# A nanobody interface with a halobacterial output domain

The target was a halobacterial output domain-containing protein from an unclassified Halorubrum, and the sequence may cover only one domain of it.

Target sequence: MTGSPDASERYDWDEVSPSVAVIETVASIDERSVTALPPLSRSVDPDALDELVRSGATTTAPTTAIDRIVVSFRYARYEVVVTGSGTVTVDEARA

Starting binder, a nanobody of 112 residues: EVQLVESGGGLVQAGGSLRLSCVASGISSHLYFMAWYRQPPGNERDWVATILFGEIEYADSVKGRFTVSRDNAKNTLYLQMNSLEPEDTATYYCWDRLRAIWGQGTLVTVSS

Folding the sequences together gives this model.
């Protein structure tokens, strides 16, 4: 997390689901062969991810950083971090 | 759990048109990362089109004749097929790329 990620994008969870945002961010660095990417469900339940991340986004006022939702998981060869505040970061996974 | 049901297939003459529907059922269903495939008789499934969010890509063989659209209020993905040719004869499937779920397919037969 302290180094530069391979991709970092900001989304509005009222306009796009976190699960779709993950795919879009990964596709931006994988030269966008979207038909070659594996289904997200192999890595994380897409509906559960959406519900969890969006619950953090409905907080009406800023709170301490520990109150924000952060979800991380591996997807294909990538490590993905999704936040309730709207950020998706993607790094190639280390061996 | 998301389930996908295609409809709208049938028999049509060459040059004709059909509109296929793929209705998703399930709790948080949003048809943002979907694809249409088709399986000609005796062959493997061939890619037809992919939609990611608002971007749509088509196979060269259908570009200009087929149009994908989405109605989020109805959780329905559409495939409008115009200028149909006998080579378009196939079972058409929608595929949810987030969840790895296929529909049951709908048969399209184009007669000359």
């Amino acid at each position: 997390m302290t180094g530069s990620p391979d991709a970092s994008e900001r989304y509005d969870w009222d306009e796009v689901s976190p699960s779709v945002a993950v795919i879009e961010t990964v596709a931006s660095i994988d030269e966008r062969s979207v038909t070659a990417l594996p289904p997200l469900s192999r890595s994380v339940d897409p509906d559960a991810l959406d519900e969890l991340v969006r619950s953090g986004a409905t907080t009406t006022a800023p709170t301490t950083a520990i109150d924000r939702i952060v979800v991380s998981f591996r997807y294909a060869r990538y490590e993905v971090v999704v936040t309730g505040s709207g950020t998706v970061t993607v790094d190639e996974a280390r061996a | 759990e998301v389930q996908l049901v295609e409809s709208g297939g049938g028999l049509v003459q060459a040059g004709g048109s059909l509109r296929l529907s793929c209705v998703a059922s399930g709790i948080s269903s949003h048809l943002y990362f979907m694809a249409w495939y088709r399986q000609p008789p005796g062959n493997e499934r061939d890619w037809v089109a992919t939609i990611l969010f608002g971007e749509i890509e088509y196979a060269d063989s259908v570009k200009g004749r087929f149009t994908v659209s989405r109605d989020n209020a109805k959780n329905t993905l559409y495939l409008q097929m115009n200028s149909l040719e006998p080579e378009d004869t196939a079972t058409y499937y929608c595929w949810d790329r987030l969840r790895a779920i296929w529909g049951q397919g709908t048969l399209v037969t184009v007669s000359s």

The site comprised the target's helical residues S19, V20, I23, E24, V34, T35, L40, S41, R42, P46 and D47, along with loop residues S33, L37, P38 and P39. Numbering runs sequentially along each chain and follows no antibody scheme.

All structures and binding effects described here were predicted, not measured. Each candidate was made by swapping binder residues in the template, the best design up to that point, and was compared with it.

## The binder's CDR loops

The starting nanobody served as the first template. It could not be placed reliably on the target, so none of its residues had dependable contacts.

The first candidate combined T50N in CDR2 with R99L in CDR3, keeping one position polar and trading a positive charge for a hydrophobic side chain at the other. It was predicted to bind worse, and its placement stayed uncertain.

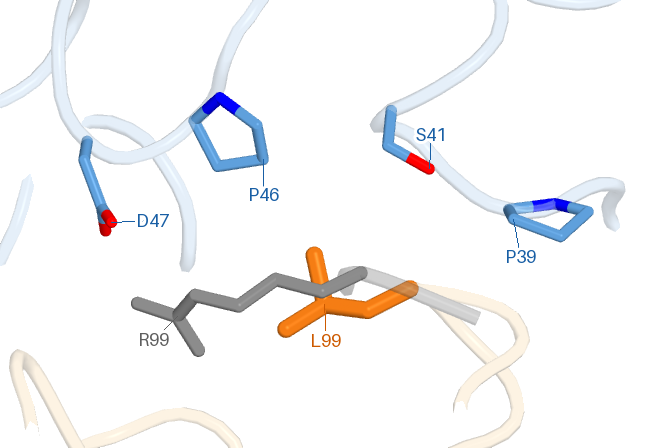
R99L near target P39, S41, P46 and D47, with the old side chain in gray, the new one in orange and target residues in blue. The close-ups each come from a single predicted structure, whose polar contacts are dashed; the text follows the consensus of the predictions, so the two can differ.

R97Y and R99Q replaced both CDR3 arginines with neutral residues, one aromatic and one an amide. Predicted affinity fell, again without a trustworthy complex to explain why.

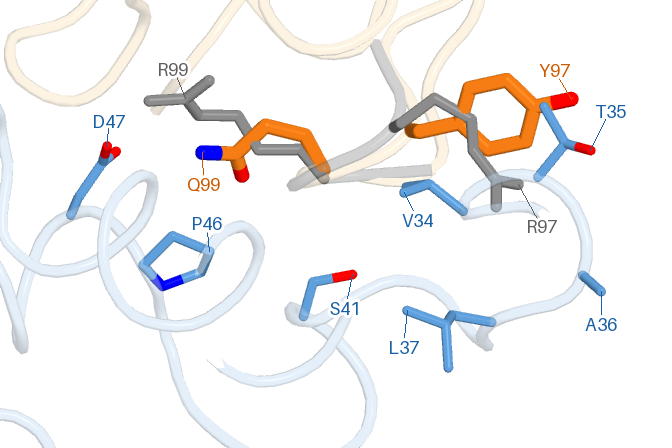
R97Y and R99Q with target V34, T35, L37, S41 and D47.

T50E put an acid in CDR2, while R97S and L98G stripped bulk from CDR3. The calculation disfavored this candidate and left its position unresolved.

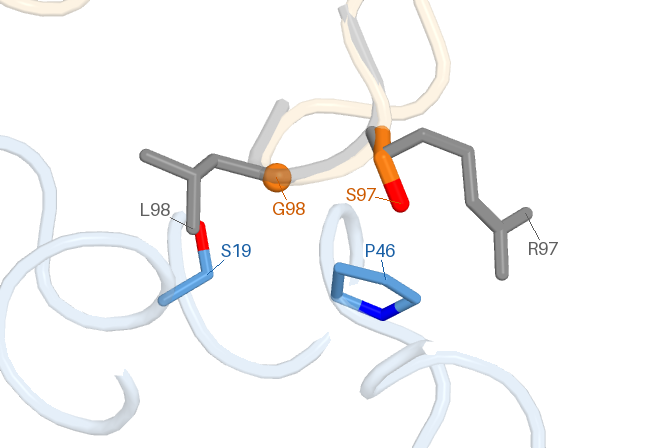
L98G and R97S near target S19 and P46, with the old binder laid onto the new pose.

Next, F33L removed a ring from CDR1 and L98K gave CDR3 another positive charge. Predicted binding was reduced, and no clear binding mode emerged.

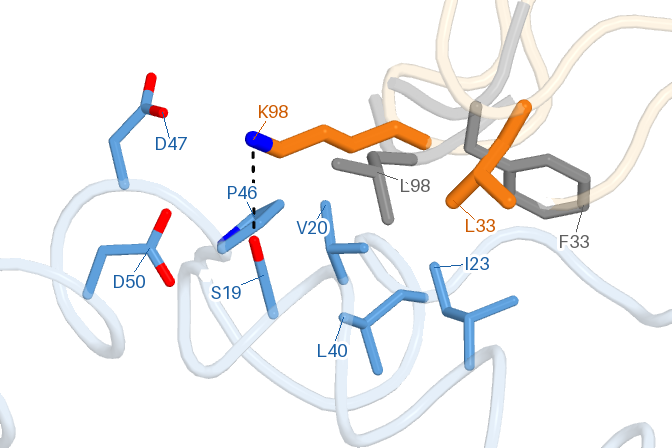
L98K and F33L with target S19, V20, I23, L40, P46 and D47.

In CDR1, Y32F dropped a hydroxyl and F33W enlarged a ring, while R99E reversed a charge in CDR3. This combination was predicted to bind worse, with no contacts firm enough to interpret.

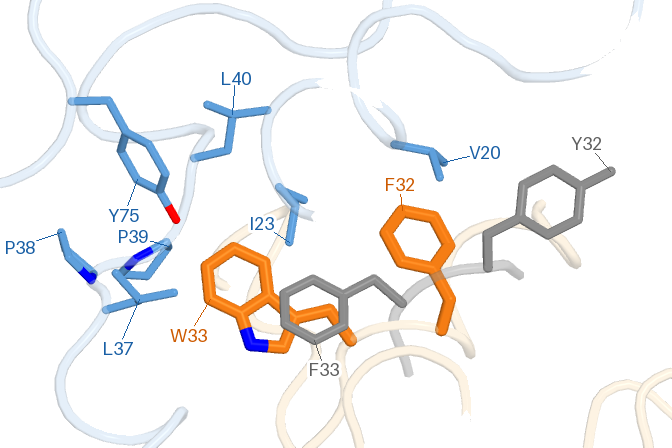
F33W and Y32F with target V20, I23, L37, P39 and L40.

Y32D exchanged an aromatic residue for an acid, and L98A shortened a hydrophobic side chain. Predicted affinity dropped, and the docking remained ambiguous.

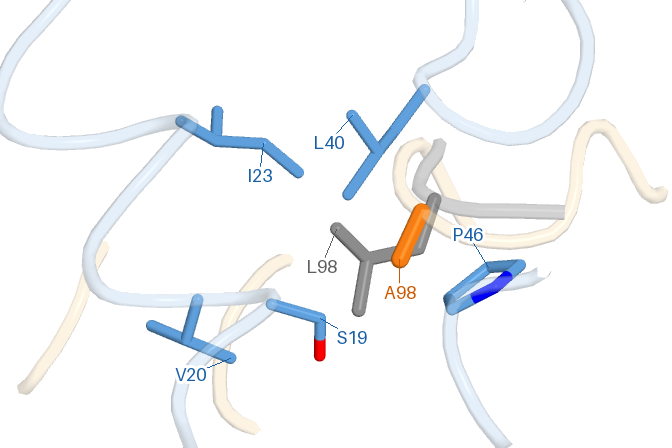
L98A with target S19, V20, I23, L40 and P46.

T50R and R99G added an arginine to CDR2 and took one from CDR3. The pair was disfavored by the calculation. With neither candidate nor template reliably placed, no structural cause could be assigned.

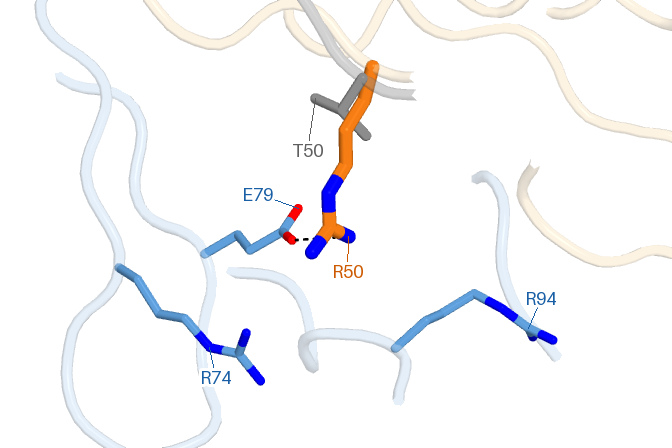
T50R near target R74, E79 and R94, with the old binder laid onto the new pose.

L52Y in CDR2 and R97H in CDR3 introduced rings at positions with no established contacts. This candidate was predicted to bind far better and became the template. It had a well-defined pose, in which binder Y52 lay against target I23, E24 and V34 and hydrogen-bonded to the E24 backbone. Binder H97 rested on target P39 and hydrogen-bonded to the backbone of L37. A broad ring on a largely nonpolar patch and a compact polar ring beside the loop plausibly anchored the nanobody together, though their shares could not be separated.

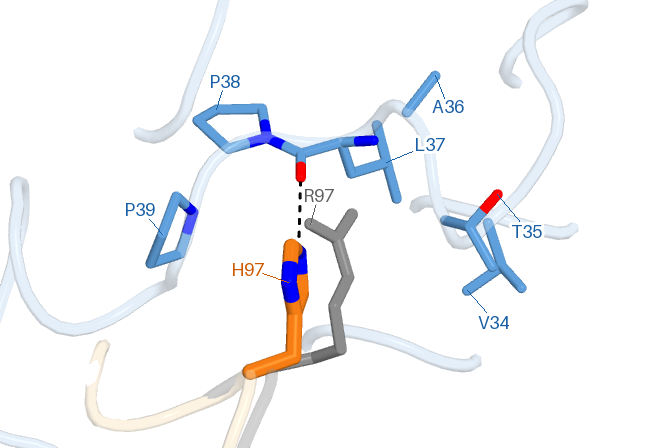
R97H with target V34, T35, A36, L37, P38 and P39.

## The surface around target V20 and I23

Y52F removed the hydroxyl that had reached the target's E24 backbone. It came with L98F, where the leucine had touched target I23 and L40 and made backbone hydrogen bonds with L40 and S41. Predicted binding improved, and both swaps were carried forward. Binder F52 added target V20 to the tyrosine's packing partners. Binder F98 spread across target S19, V20, I23, L40 and P46, with its backbone still bonded to S41. Wider nonpolar burial probably outweighed the lost hydrogen bonds, although binder H30 and T50 also gained bonds, to target D50 and T35 respectively.

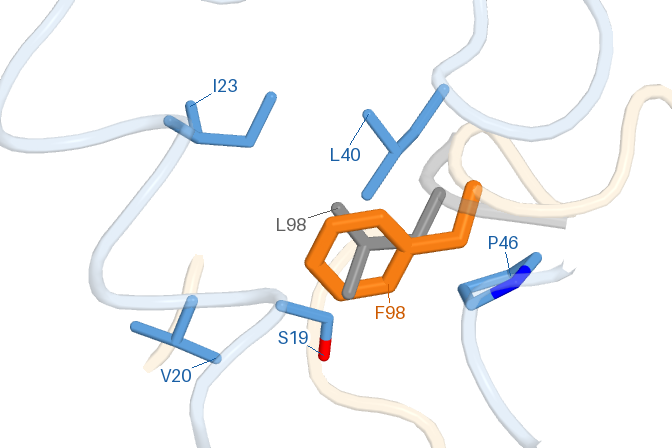
L98F with target S19, V20, I23, L40 and P46.

Y32F and F33V altered CDR1, where Y32 had leaned on target V20 and F33 on target I23 and V34. Predicted affinity fell sharply. Binder F32 still met V20, but V33 only grazed the target's V34 and T35. The pose shifted, pulling binder F52 off V20 and breaking the hydrogen bonds from binder H30 and T50. Valine was probably too short to fill the space, though Y32F may have contributed.

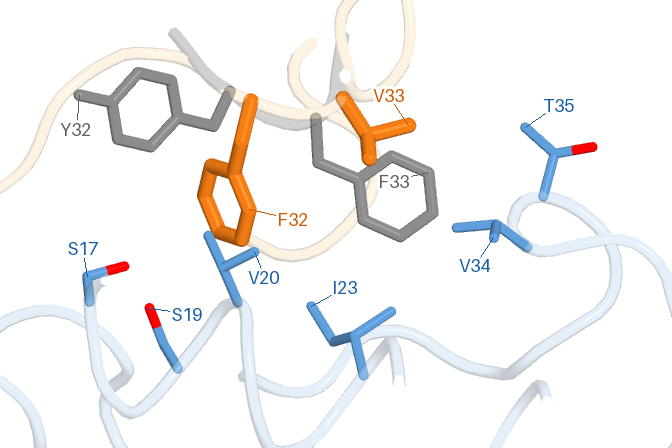
Y32F and F33V with target S19, V20, I23, V34 and T35.

## The rim near target R42 and D47

S28T, F53L and A100D changed one residue in each CDR. S28 had hydrogen-bonded to target D47, F53 had touched target V20, and A100 had sat against target P39. The calculation favored this candidate, which became the template. Binder T28 made no lasting contact, while L53 reached both V20 and E24 of the target. Binder D100 kept P39 and formed a salt bridge with target R42. That charge pairing is an attractive explanation, but no candidate tested it alone.

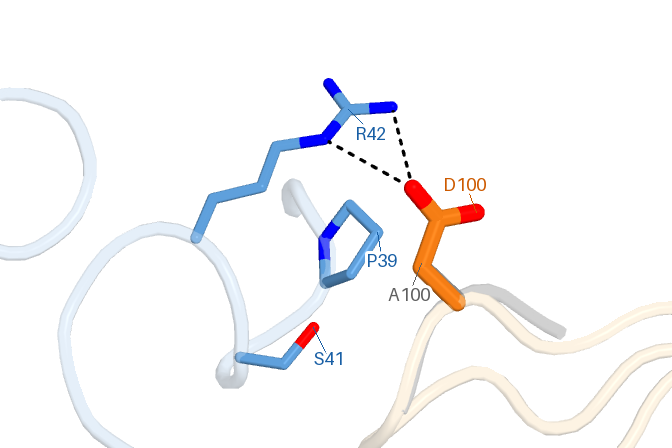
A100D with target P39, S41 and R42.

## The patch around target E24, V34 and T35

F52Y returned a hydroxyl to the ring covering target V20, I23, E24 and V34. Its companion, E55D, shortened a CDR2 acid with no stable target contact. Predicted binding was reduced. Binder Y52 hydrogen-bonded to E24 but left V20, and D55 remained unengaged. Nearby, binder F33 traded target I23 for T35, and binder W47 and L53 lost target T35 and E24 respectively. Accommodating the hydroxyl may have cost more in packing than its bond repaid.

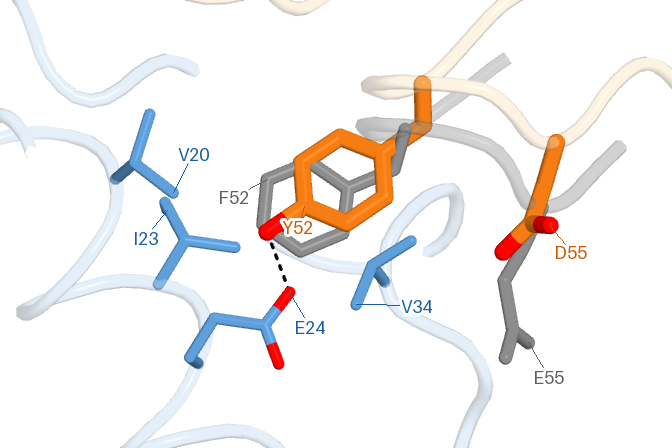
F52Y and E55D with target V20, I23, E24 and V34.

F52Y was then paired with G54D, at a CDR2 glycine that had no persistent partner. This candidate was predicted to bind worse. Binder D54 found no steady partner either, and Y52 bonded to target E24 while losing V20 and I23. Binder F33 also left I23, and binder W47 and T50 left target T35. New backbone hydrogen bonds from binder T28 and S29 to target D47 apparently did not compensate. The tyrosine was a likely cause, though losing glycine's flexibility could also have mattered.

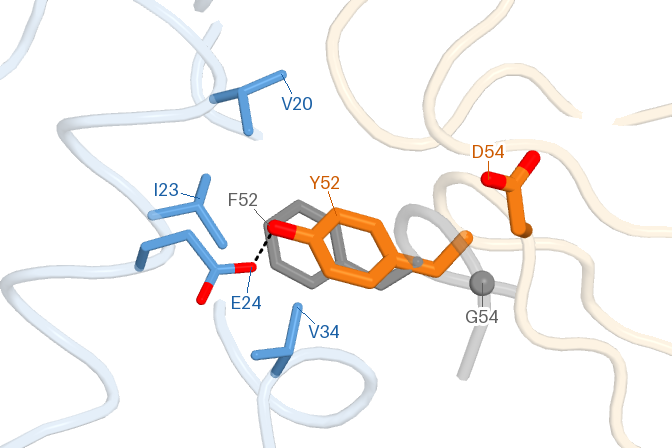
F52Y and G54D with target V20, I23, E24 and V34.

Another candidate combined F52Y and E55D with F33L, replacing the ring that had lain on target I23 and V34. Predicted binding was essentially unchanged, and the template was kept. Binder L33 touched target V34 and T35, Y52 bonded to target E24, and the binder's T28 and S29 backbone reached target D47. F33L was the only difference from the earlier F52Y and E55D candidate, so leucine seemed to offset that pair's penalty, perhaps by leaving the tyrosine more room.

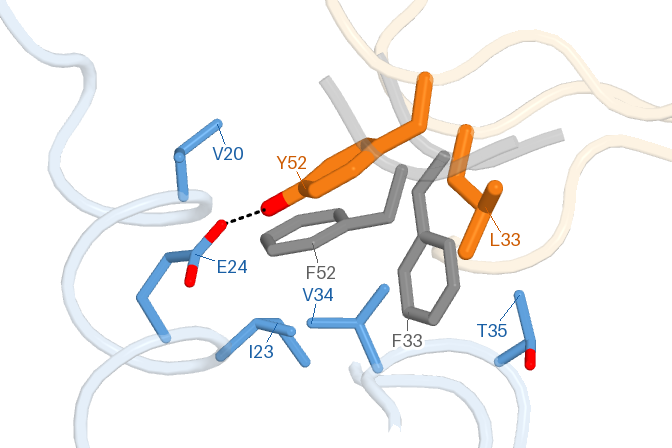
F52Y and F33L with target V20, I23, E24, V34 and T35.

F33L and F52Y were also tried without E55D, replacing the two phenylalanines that shared target I23 and V34. Predicted affinity stayed about level with the template, which again remained in place. Binder L33 and Y52 made the same contacts as in the previous candidate. E55D therefore appeared to matter little, which pointed to the tyrosine as the source of the earlier penalty beside F33.

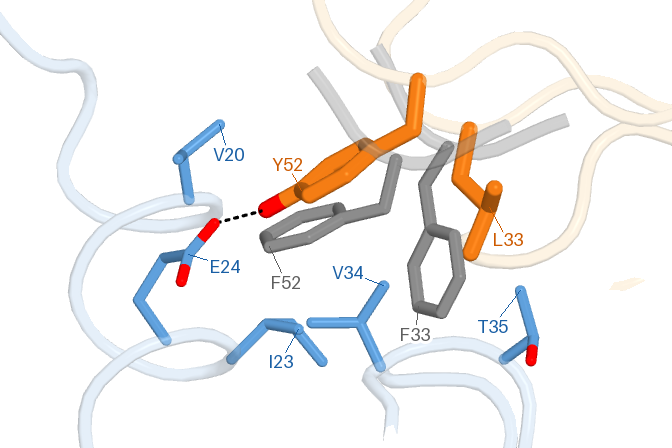
F52Y and F33L with target V20, I23, E24, V34 and T35.

F33M put a flexible chain in place of the ring on target I23 and V34. Alongside it, H97Y enlarged the residue that had touched target T35 and hydrogen-bonded to the L37 backbone. This candidate was predicted to bind far worse, and it could no longer be placed with confidence. Tyrosine may have been too long to reproduce the histidine's bond, but methionine could share the blame.

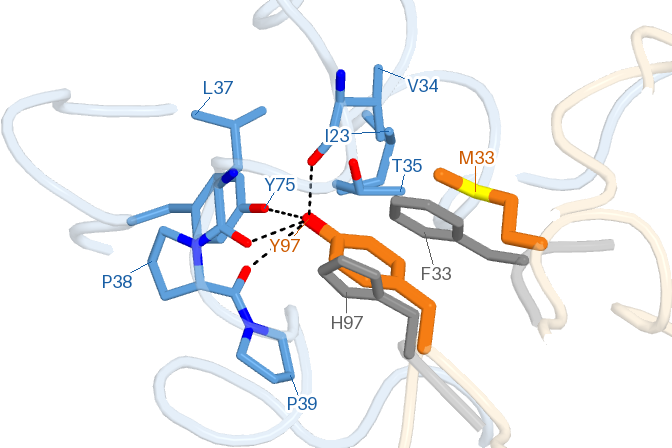
H97Y and F33M with target I23, V34, T35, L37, P38 and P39.

## What this target wants from a binder

The best design carried S28T, L52F, F53L, R97H, L98F and A100D. It had a confidently modelled interface and was predicted to bind far better than the starting nanobody.

Final sequence: EVQLVESGGGLVQAGGSLRLSCVASGITSHLYFMAWYRQPPGNERDWVATIFLGEIEYADSVKGRFTVSRDNAKNTLYLQMNSLEPEDTATYYCWDHFRDIWGQGTLVTVSS

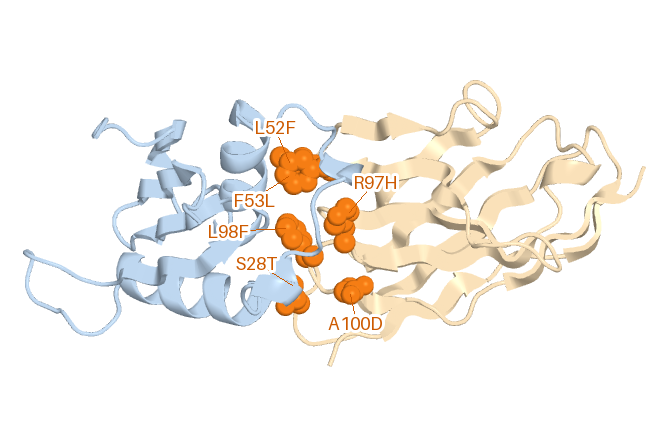
The whole final complex, with the target in pale blue, the binder in pale orange and side chains that differ from the start as orange spheres.

The predictions favored nonpolar cover over the target's V20, I23, V34, L40 and P46. Binder F33, F52 and F98 supplied most of it, flanked by Y32 and L53. Binder W47 and T50 rested on target T35, and binder W95 on target P39.

Around that core, the modelled interface used well-placed polar groups. The compact H97 side chain bonded to the target's L37 backbone, the binder's backbone at 98 and 99 engaged target L40 and S41, and binder E57 bonded to target S33. Complementary charges paired binder R99 with target D47 and binder D100 with target R42.

The calculations argued against tyrosine at binder position 52 beside F33, although it was tolerated beside L33. Valine or methionine at 33 and tyrosine at 97 also call for caution, though each was tried only with other swaps. Aspartate at 54 or 55 brought no predicted benefit. Overall, the predictions favored keeping the hydrophobic core closely packed over adding hydrogen bonds at its expense.